Biochemist: The target is carbonic anhydrase from Spirochaeta thermophila.

Target sequence: MSQWICLLTCMDGRIQRPVLEFLLQRHPGAFVDTITEPGMDGLLATHRLEEIPGLLRKLEISLETHGARTIYVAGHTDCAGNPVDEAAHLAHFRRGIHLLTEHFPGIPVSGLWVGPTWEVASVEA

Starting minibinder sequence: NLSELIEEVMDLLDELQELIEAFPDHPKHGEIIEARKFLFRAQQRAARRGDEEALREAIEILREYIRELRRELRRWRRERRRHQ

Co-folded model of the target and the binder:
Amino acid sequence: MSQWICLLTCMDGRIQRPVLEFLLQRHPGAFVDTITEPGMDGLLATHRLEEIPGLLRKLEISLETHGARTIYVAGHTDCAGNPVDEAAHLAHFRRGIHLLTEHFPGIPVSGLWVGPTWEVASVEA
Amino acid sequence: NLSELIEEVMDLLDELQELIEAFPDHPKHGEIIEARKFLFRAQQRAARRGDEEALREAIEILREYIRELRRELRRWRRERRRHQ
């Protein structure tokens, strides 16, 4: 049984492999739709979904066409698109998760944080 | 209640997705994907506005569609085995 996961993440090349490996360890055999923006966690915290160019169309493909069952939002330390401290990143996750959960009732949304050790951790909101 | 209806409709959409993935060579594979997309959008609109009646209707439509689809897929699989 194939499983699709929707990943909203930063375009930063340093986190692509760690985040993908984290997800595949927890969801063996999953297909991960990777949707990027610089500082995605910050964008989701400060914008309506329709204000982020192309985002809703990509989410529709992942959730509607591929049938992805869950959304992950990833953010990281030393992020050019969201240059704030860890506490602010955490607050941004909470706002983005709330925004996505309201827009997509019944779709679980989770946060992934890549901190200074460059290891991936779940965000407890 | 609303959250229970949302959970049930999402479970049914997941079941439909499993059928889509189980039969990638079915002649109507793309048509079934489009049907799922339509039902997903309809129930999402109903859920956002808290419309429990619309969600119950979506559940009934999904149950009937899945039931019919399972019969069609079983028939199609049997016919393919007979002609191999």

Structural biologist: Every structure and binding effect here is predicted by computer, not measured.

Biochemist: Does E18K+K37H make this a better or a worse binder?

Structural biologist: A much worse one, by prediction. The binder's Glu18, in helix 1, rests against the target's Met1, and its Lys37, in helix 2, against the target's Glu64 and Thr65. The mutant has no reliable placement on the target. One swap reverses a charge and the other largely removes a positive charge beside an acid, so either could be responsible.

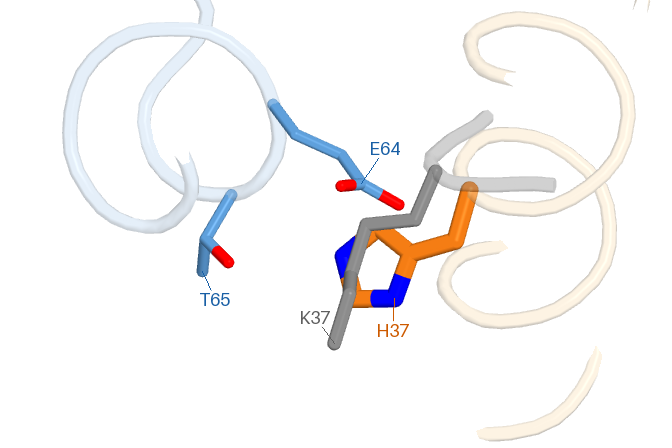
K37H near the target's Glu64 and Thr65, with the old side chain gray, the new one orange and target residues blue. Here and below, any dashes link polar atoms that lie close in one sampled model; the text counts only contacts that most of the models share.

Biochemist: How does binding shift, if at all, with R36K+F40Y?

Structural biologist: Predicted binding shifts sharply downward, and the docking becomes uncertain. In the binder's helix 2, Arg36 hydrogen-bonds to the backbone of target Glu64, while Phe40 nestles against target Leu63, Glu64 and Ile107. Lysine has less reach than arginine, and tyrosine brings a hydroxyl to a largely greasy patch. I can't separate their effects.

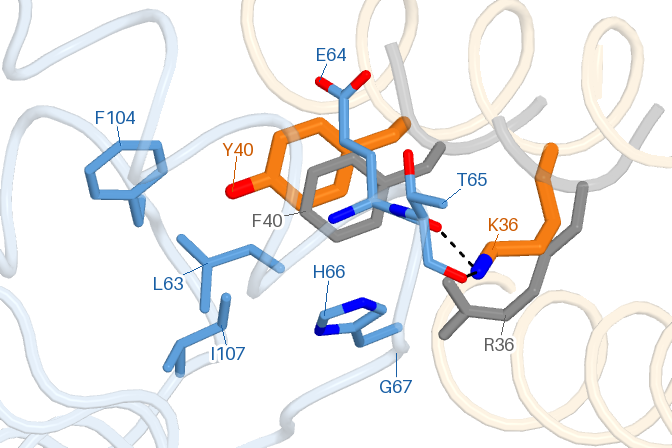
F40Y and R36K with target residues including Leu63, Glu64 and Ile107.

Biochemist: Would K28D be a gain or a loss?

Structural biologist: Neither, in the predictions. Position 28 lies in a binder loop and makes no lasting target contact as lysine or aspartate, which probably explains why reversing its charge matters little. The hydrogen bond from binder Gln17 to the backbone of target His66 disappears without evident cost. The starting sequence remains the working design.

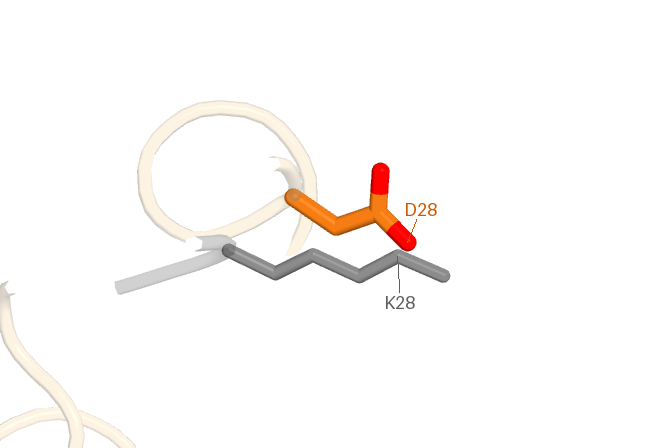
K28D, with no target residue close enough to draw.

Biochemist: Is Q17L+R48M likely to make the binder stickier?

Structural biologist: No, likely far less sticky, with no convincing modelled complex. The binder's Gln17, in helix 1, has that bond to His66. Its Arg48, in helix 2, bonds to the backbone of target His103 and lies against that residue and Pro105. Neither leucine nor methionine can donate a side-chain hydrogen bond, which may explain the drop.

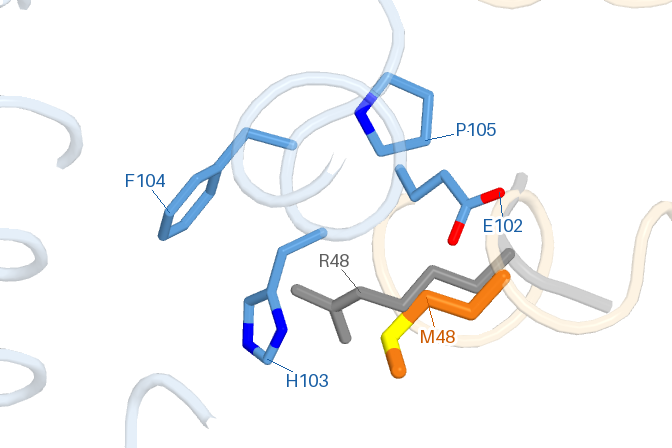
R48M beside the target's His103, Phe104 and Pro105.

Biochemist: Does E21D give a better or a worse binder?

Structural biologist: Neither; it is predicted to stay comparable. In helix 1, binder Glu21 touches target Ser2 and hydrogen-bonds to target Trp4. Aspartate, one carbon shorter, holds no steady contact, and the bonds that binder Gln17 and Arg36 make to the target backbone go too. These links seem dispensable here, but the swap isn't kept.

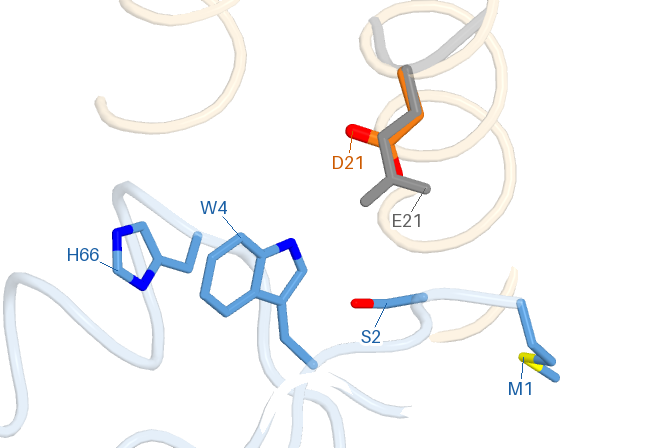
E21D near the target's Ser2 and Trp4.

Biochemist: Which way does binding move with F40K?

Structural biologist: Steeply downward in the predictions, leaving no dependable binding arrangement. This single swap takes the binder's aromatic ring away from target Leu63, Glu64 and Ile107. Lysine might seem a good partner for Glu64, but I infer that covering the leucine and isoleucine matters more.

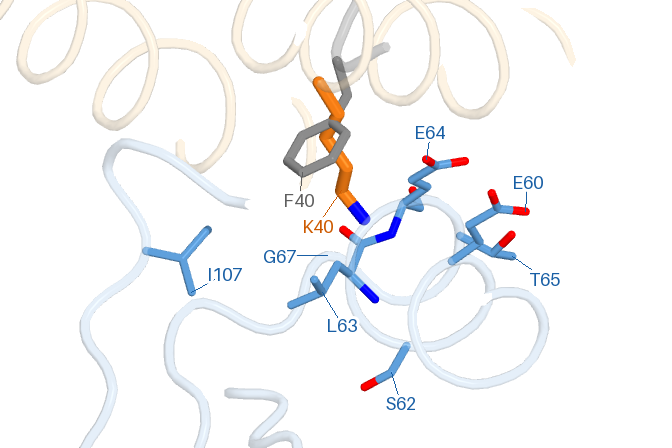
F40K laid onto the earlier design's pose, near the target's Leu63, Glu64 and Ile107.

Biochemist: Is M10Q+R36F a gain or a loss?

Structural biologist: A large predicted loss, with the binder's position unresolved. Its Met10, in helix 1, leans on target Ile107, and glutamine is a more polar partner for that hydrocarbon. Phenylalanine at binder position 36 cannot reproduce arginine's bond to the target backbone. Either change could contribute.

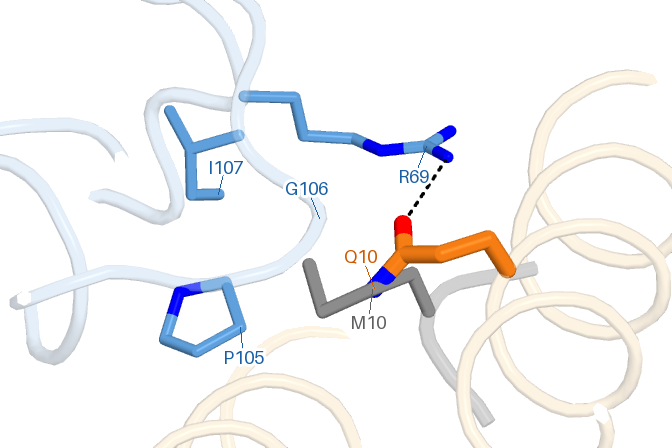
M10Q near the target's Arg69, Pro105 and Ile107.

Biochemist: Would M10T+R36L make it stickier?

Structural biologist: No, it is expected to be much less sticky, and again no trustworthy complex emerges. In the binder, short, branched threonine may not reach target Ile107 as Met10 does, and leucine lacks Arg36's hydrogen-bond donors. Since the same two positions change together, I still can't tell which matters more.

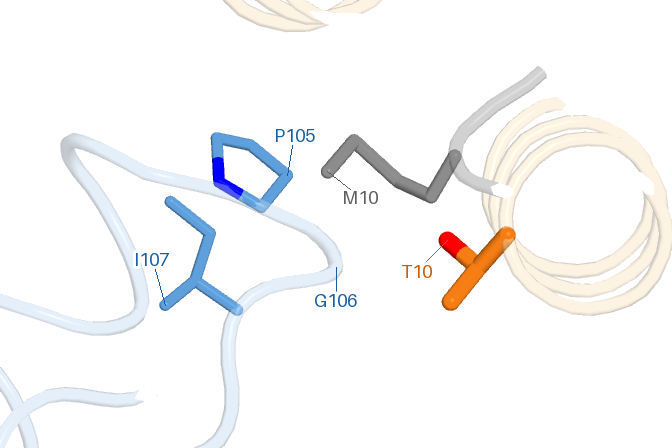
M10T beside the target's Pro105, Gly106 and Ile107.

Biochemist: Is the R36K+Q44R mutant a better or a worse binder?

Structural biologist: Far worse, as modelled, with no clear way of docking. The binder's Gln44, in helix 2, sits against target Phe104 and hydrogen-bonds to the backbone of target Pro105. Arginine is longer and charged, and may not fit that spot, though shortening binder Arg36 to lysine could also contribute.

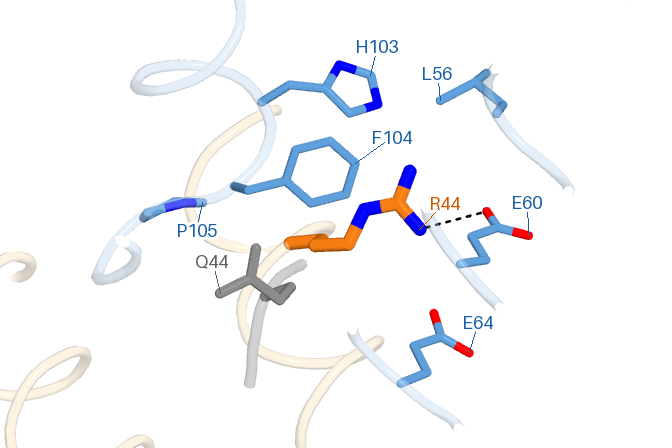
Q44R with target residues including His103, Phe104 and Pro105.

Biochemist: Does binding shift with F40D?

Structural biologist: It shifts far downward in the predictions, and the binder finds no secure seat. Aspartate gives up the ring's contact with target Leu63 and Ile107 and would put a negative charge near target Glu64. With both charges faring badly at binder position 40, the lost hydrophobic surface is the likeliest shared cause.

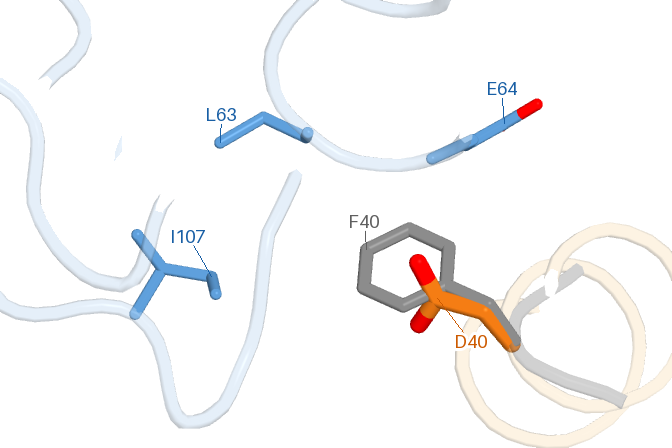
F40D laid onto the earlier design's pose, with the target's Leu63, Glu64 and Ile107.

Biochemist: Would Q17N+R48I be a gain or a loss for binding?

Structural biologist: A heavy computed loss, without a credible bound structure. Asparagine keeps binder Gln17's amide but has less reach toward target His66. Isoleucine cannot make binder Arg48's bond to target His103. Other mutants lose the Gln17 bond harmlessly, so I suspect position 48, though this pair doesn't prove it.

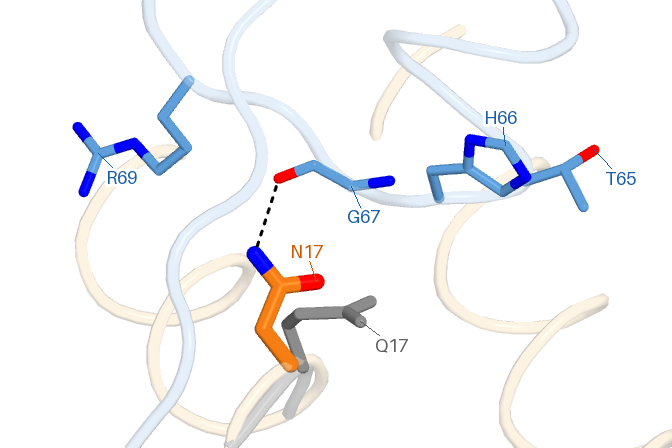
Q17N near the target's Thr65, His66 and Gly67.

Biochemist: Is Q44F likely to make it stickier?

Structural biologist: No, predicted to be far less sticky, with the docking left in doubt. A ring beside target Phe104 and Pro105 sounds attractive, but it adds bulk and removes binder Gln44's hydrogen bond to the backbone. This swap stands alone, suggesting that the site prefers a modestly sized polar side chain.

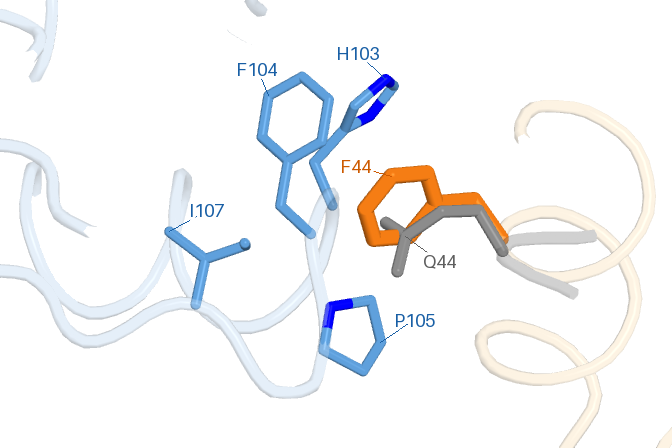
Q44F beside the target's Phe104, Pro105 and Ile107.

Biochemist: Does E21L+F38P make a better or a worse binder?

Structural biologist: A better one, by prediction, and it becomes the working design. Binder Leu21 rests on target Gln3 and Trp4, replacing glutamate's Ser2 contact and Trp4 hydrogen bond. Binder Arg36 loses its bond to target Glu64. Position 38, in the binder's helix 2, has no stable target contact as phenylalanine or proline. This mutant alone can't tell us which swap helps.

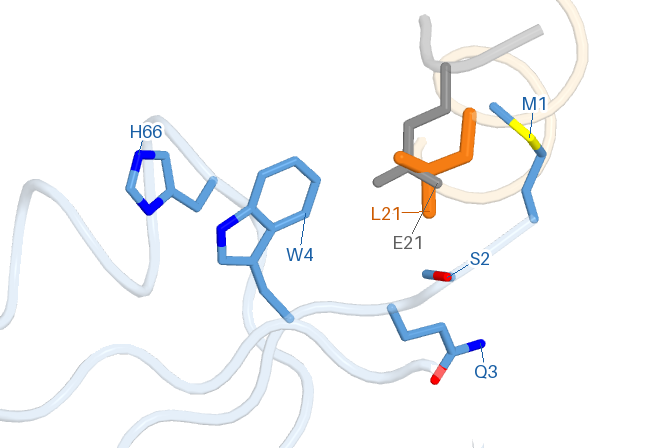
E21L near the target's Ser2, Gln3 and Trp4.

Biochemist: From there, how does binding shift with L21E?

Structural biologist: Predicted binding shifts upward, making this the working design. The restored binder Glu21 gives up leucine's contact with target Trp4, but lies against target Ser2 and Gln3, hydrogen-bonding to Ser2 and to the Gln3 backbone. Binder Arg36 regains its Glu64 bond. Glutamate seems to suit this polar stretch better than leucine. Only F38P now differs from the start, so it earns the credit for the overall gain.

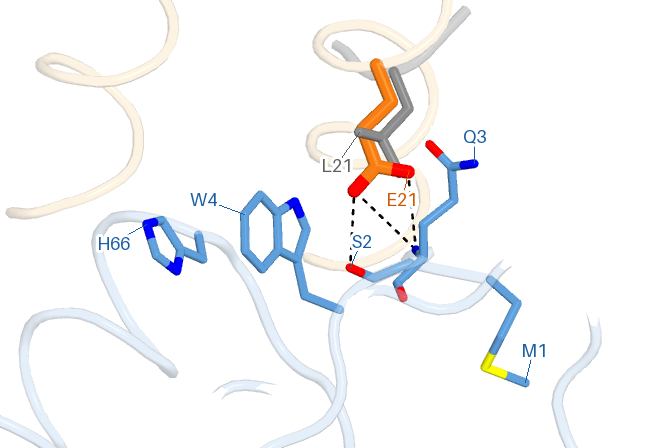
L21E near the target's Ser2, Gln3 and Trp4.

Biochemist: Is I33T+R48M a gain or a loss?

Structural biologist: A large loss in the predictions, with no settled placement. In the working design, binder Ile33 in helix 2 touches target Thr65, and threonine offers less nonpolar surface there. Methionine again removes binder Arg48's ability to bond to target His103. Every mutant lacking Arg48 fares badly, but each carries another swap.

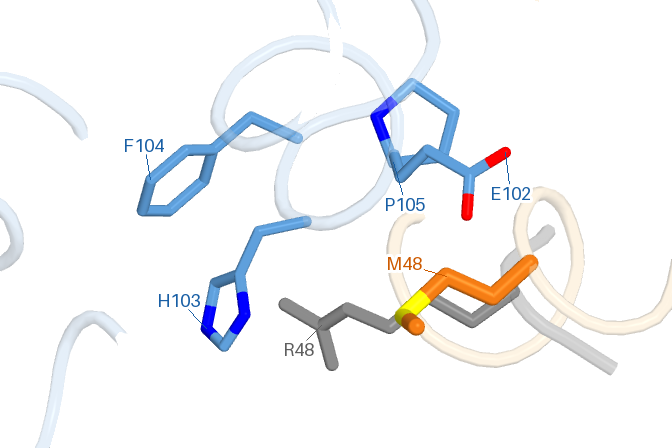
R48M beside the target's His103, Phe104 and Pro105.

Biochemist: Would R36M+K37G make the binder stickier?

Structural biologist: No, much less sticky by prediction, although the complex can still be read. Binder Arg36 bonds to the backbone of target Leu63 and Glu64, whereas methionine keeps no steady contact. Binder Lys37 lies against Glu64, which glycine only grazes, and glycine may also loosen the helix. Binder Gln17 loses target Ser2, His66 and Gly67, while binder Phe40 picks up target Arg69, suggesting that the interface shifts.

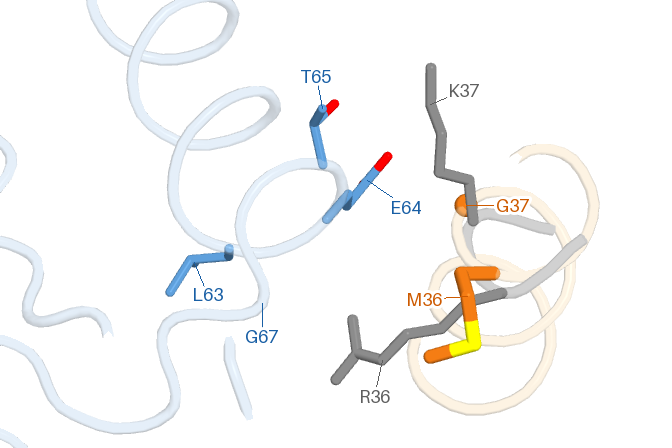
R36M and K37G near the target's Leu63, Glu64 and Thr65.

Biochemist: Does E21R give a better or a worse binder?

Structural biologist: A far worse one, as computed. Binder Arg21 bonds to the backbone of target His66, abandoning glutamate's contacts with Ser2 and Gln3. Binder Gln17 also loses target Ser2, and binder Lys37 loses target Glu64. Aspartate and leucine lack those glutamate bonds without such a collapse, so arginine's length or positive charge probably disturbs the fit.

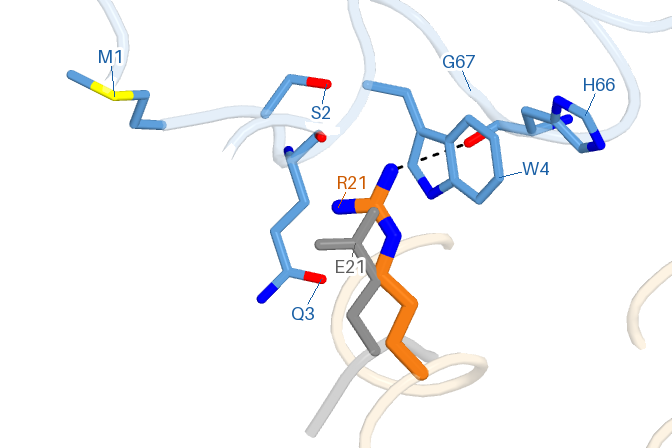
E21R near the target's Ser2, Gln3 and His66.

Biochemist: Which design comes out best overall?

Structural biologist: The starting binder with F38P alone, predicted to bind far better than the start, with a confidently modelled interface. Pro38 has no steady target contact, so its own contacts don't explain the gain. Proline often bends a helix and might reseat nearby side chains, but that is an inference.

Final sequence: NLSELIEEVMDLLDELQELIEAFPDHPKHGEIIEARKPLFRAQQRAARRGDEEALREAIEILREYIRELRRELRRWRRERRRHQ

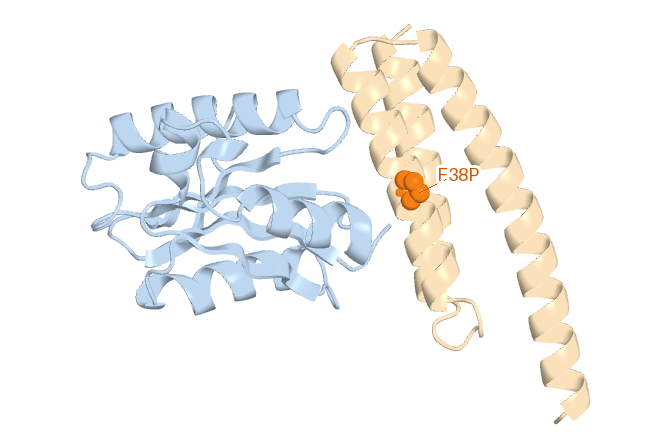
The final complex, with the target pale blue, the binder pale orange and the F38P side chain as orange spheres.

Biochemist: What does this target want from a binder?

Structural biologist: The predictions favor a hydrophobic center ringed by hydrogen bonds, many to the target's backbone. Single swaps make the clearest case for three binder residues: Phe40, a nonpolar ring over target Leu63 and Ile107; Gln44, an amide reaching the backbone of target Pro105; and Glu21, an acid beside target Ser2 and Gln3. They also favor keeping Pro38.

Paired swaps give weaker support to the binder's long, basic Arg36 and Lys37 near target Glu64, its Arg48 at target His103, and its nonpolar Met10 and Ile33. The final model also has salt bridges from binder Asp11 to target Arg69 and from binder Arg41 to target Glu64, neither tested by a swap.

On the binder, the predictions argue against a charge at 40, a bulky side chain at 44 and arginine at 21, and for caution in removing the hydrogen-bond donors at 36 and 48.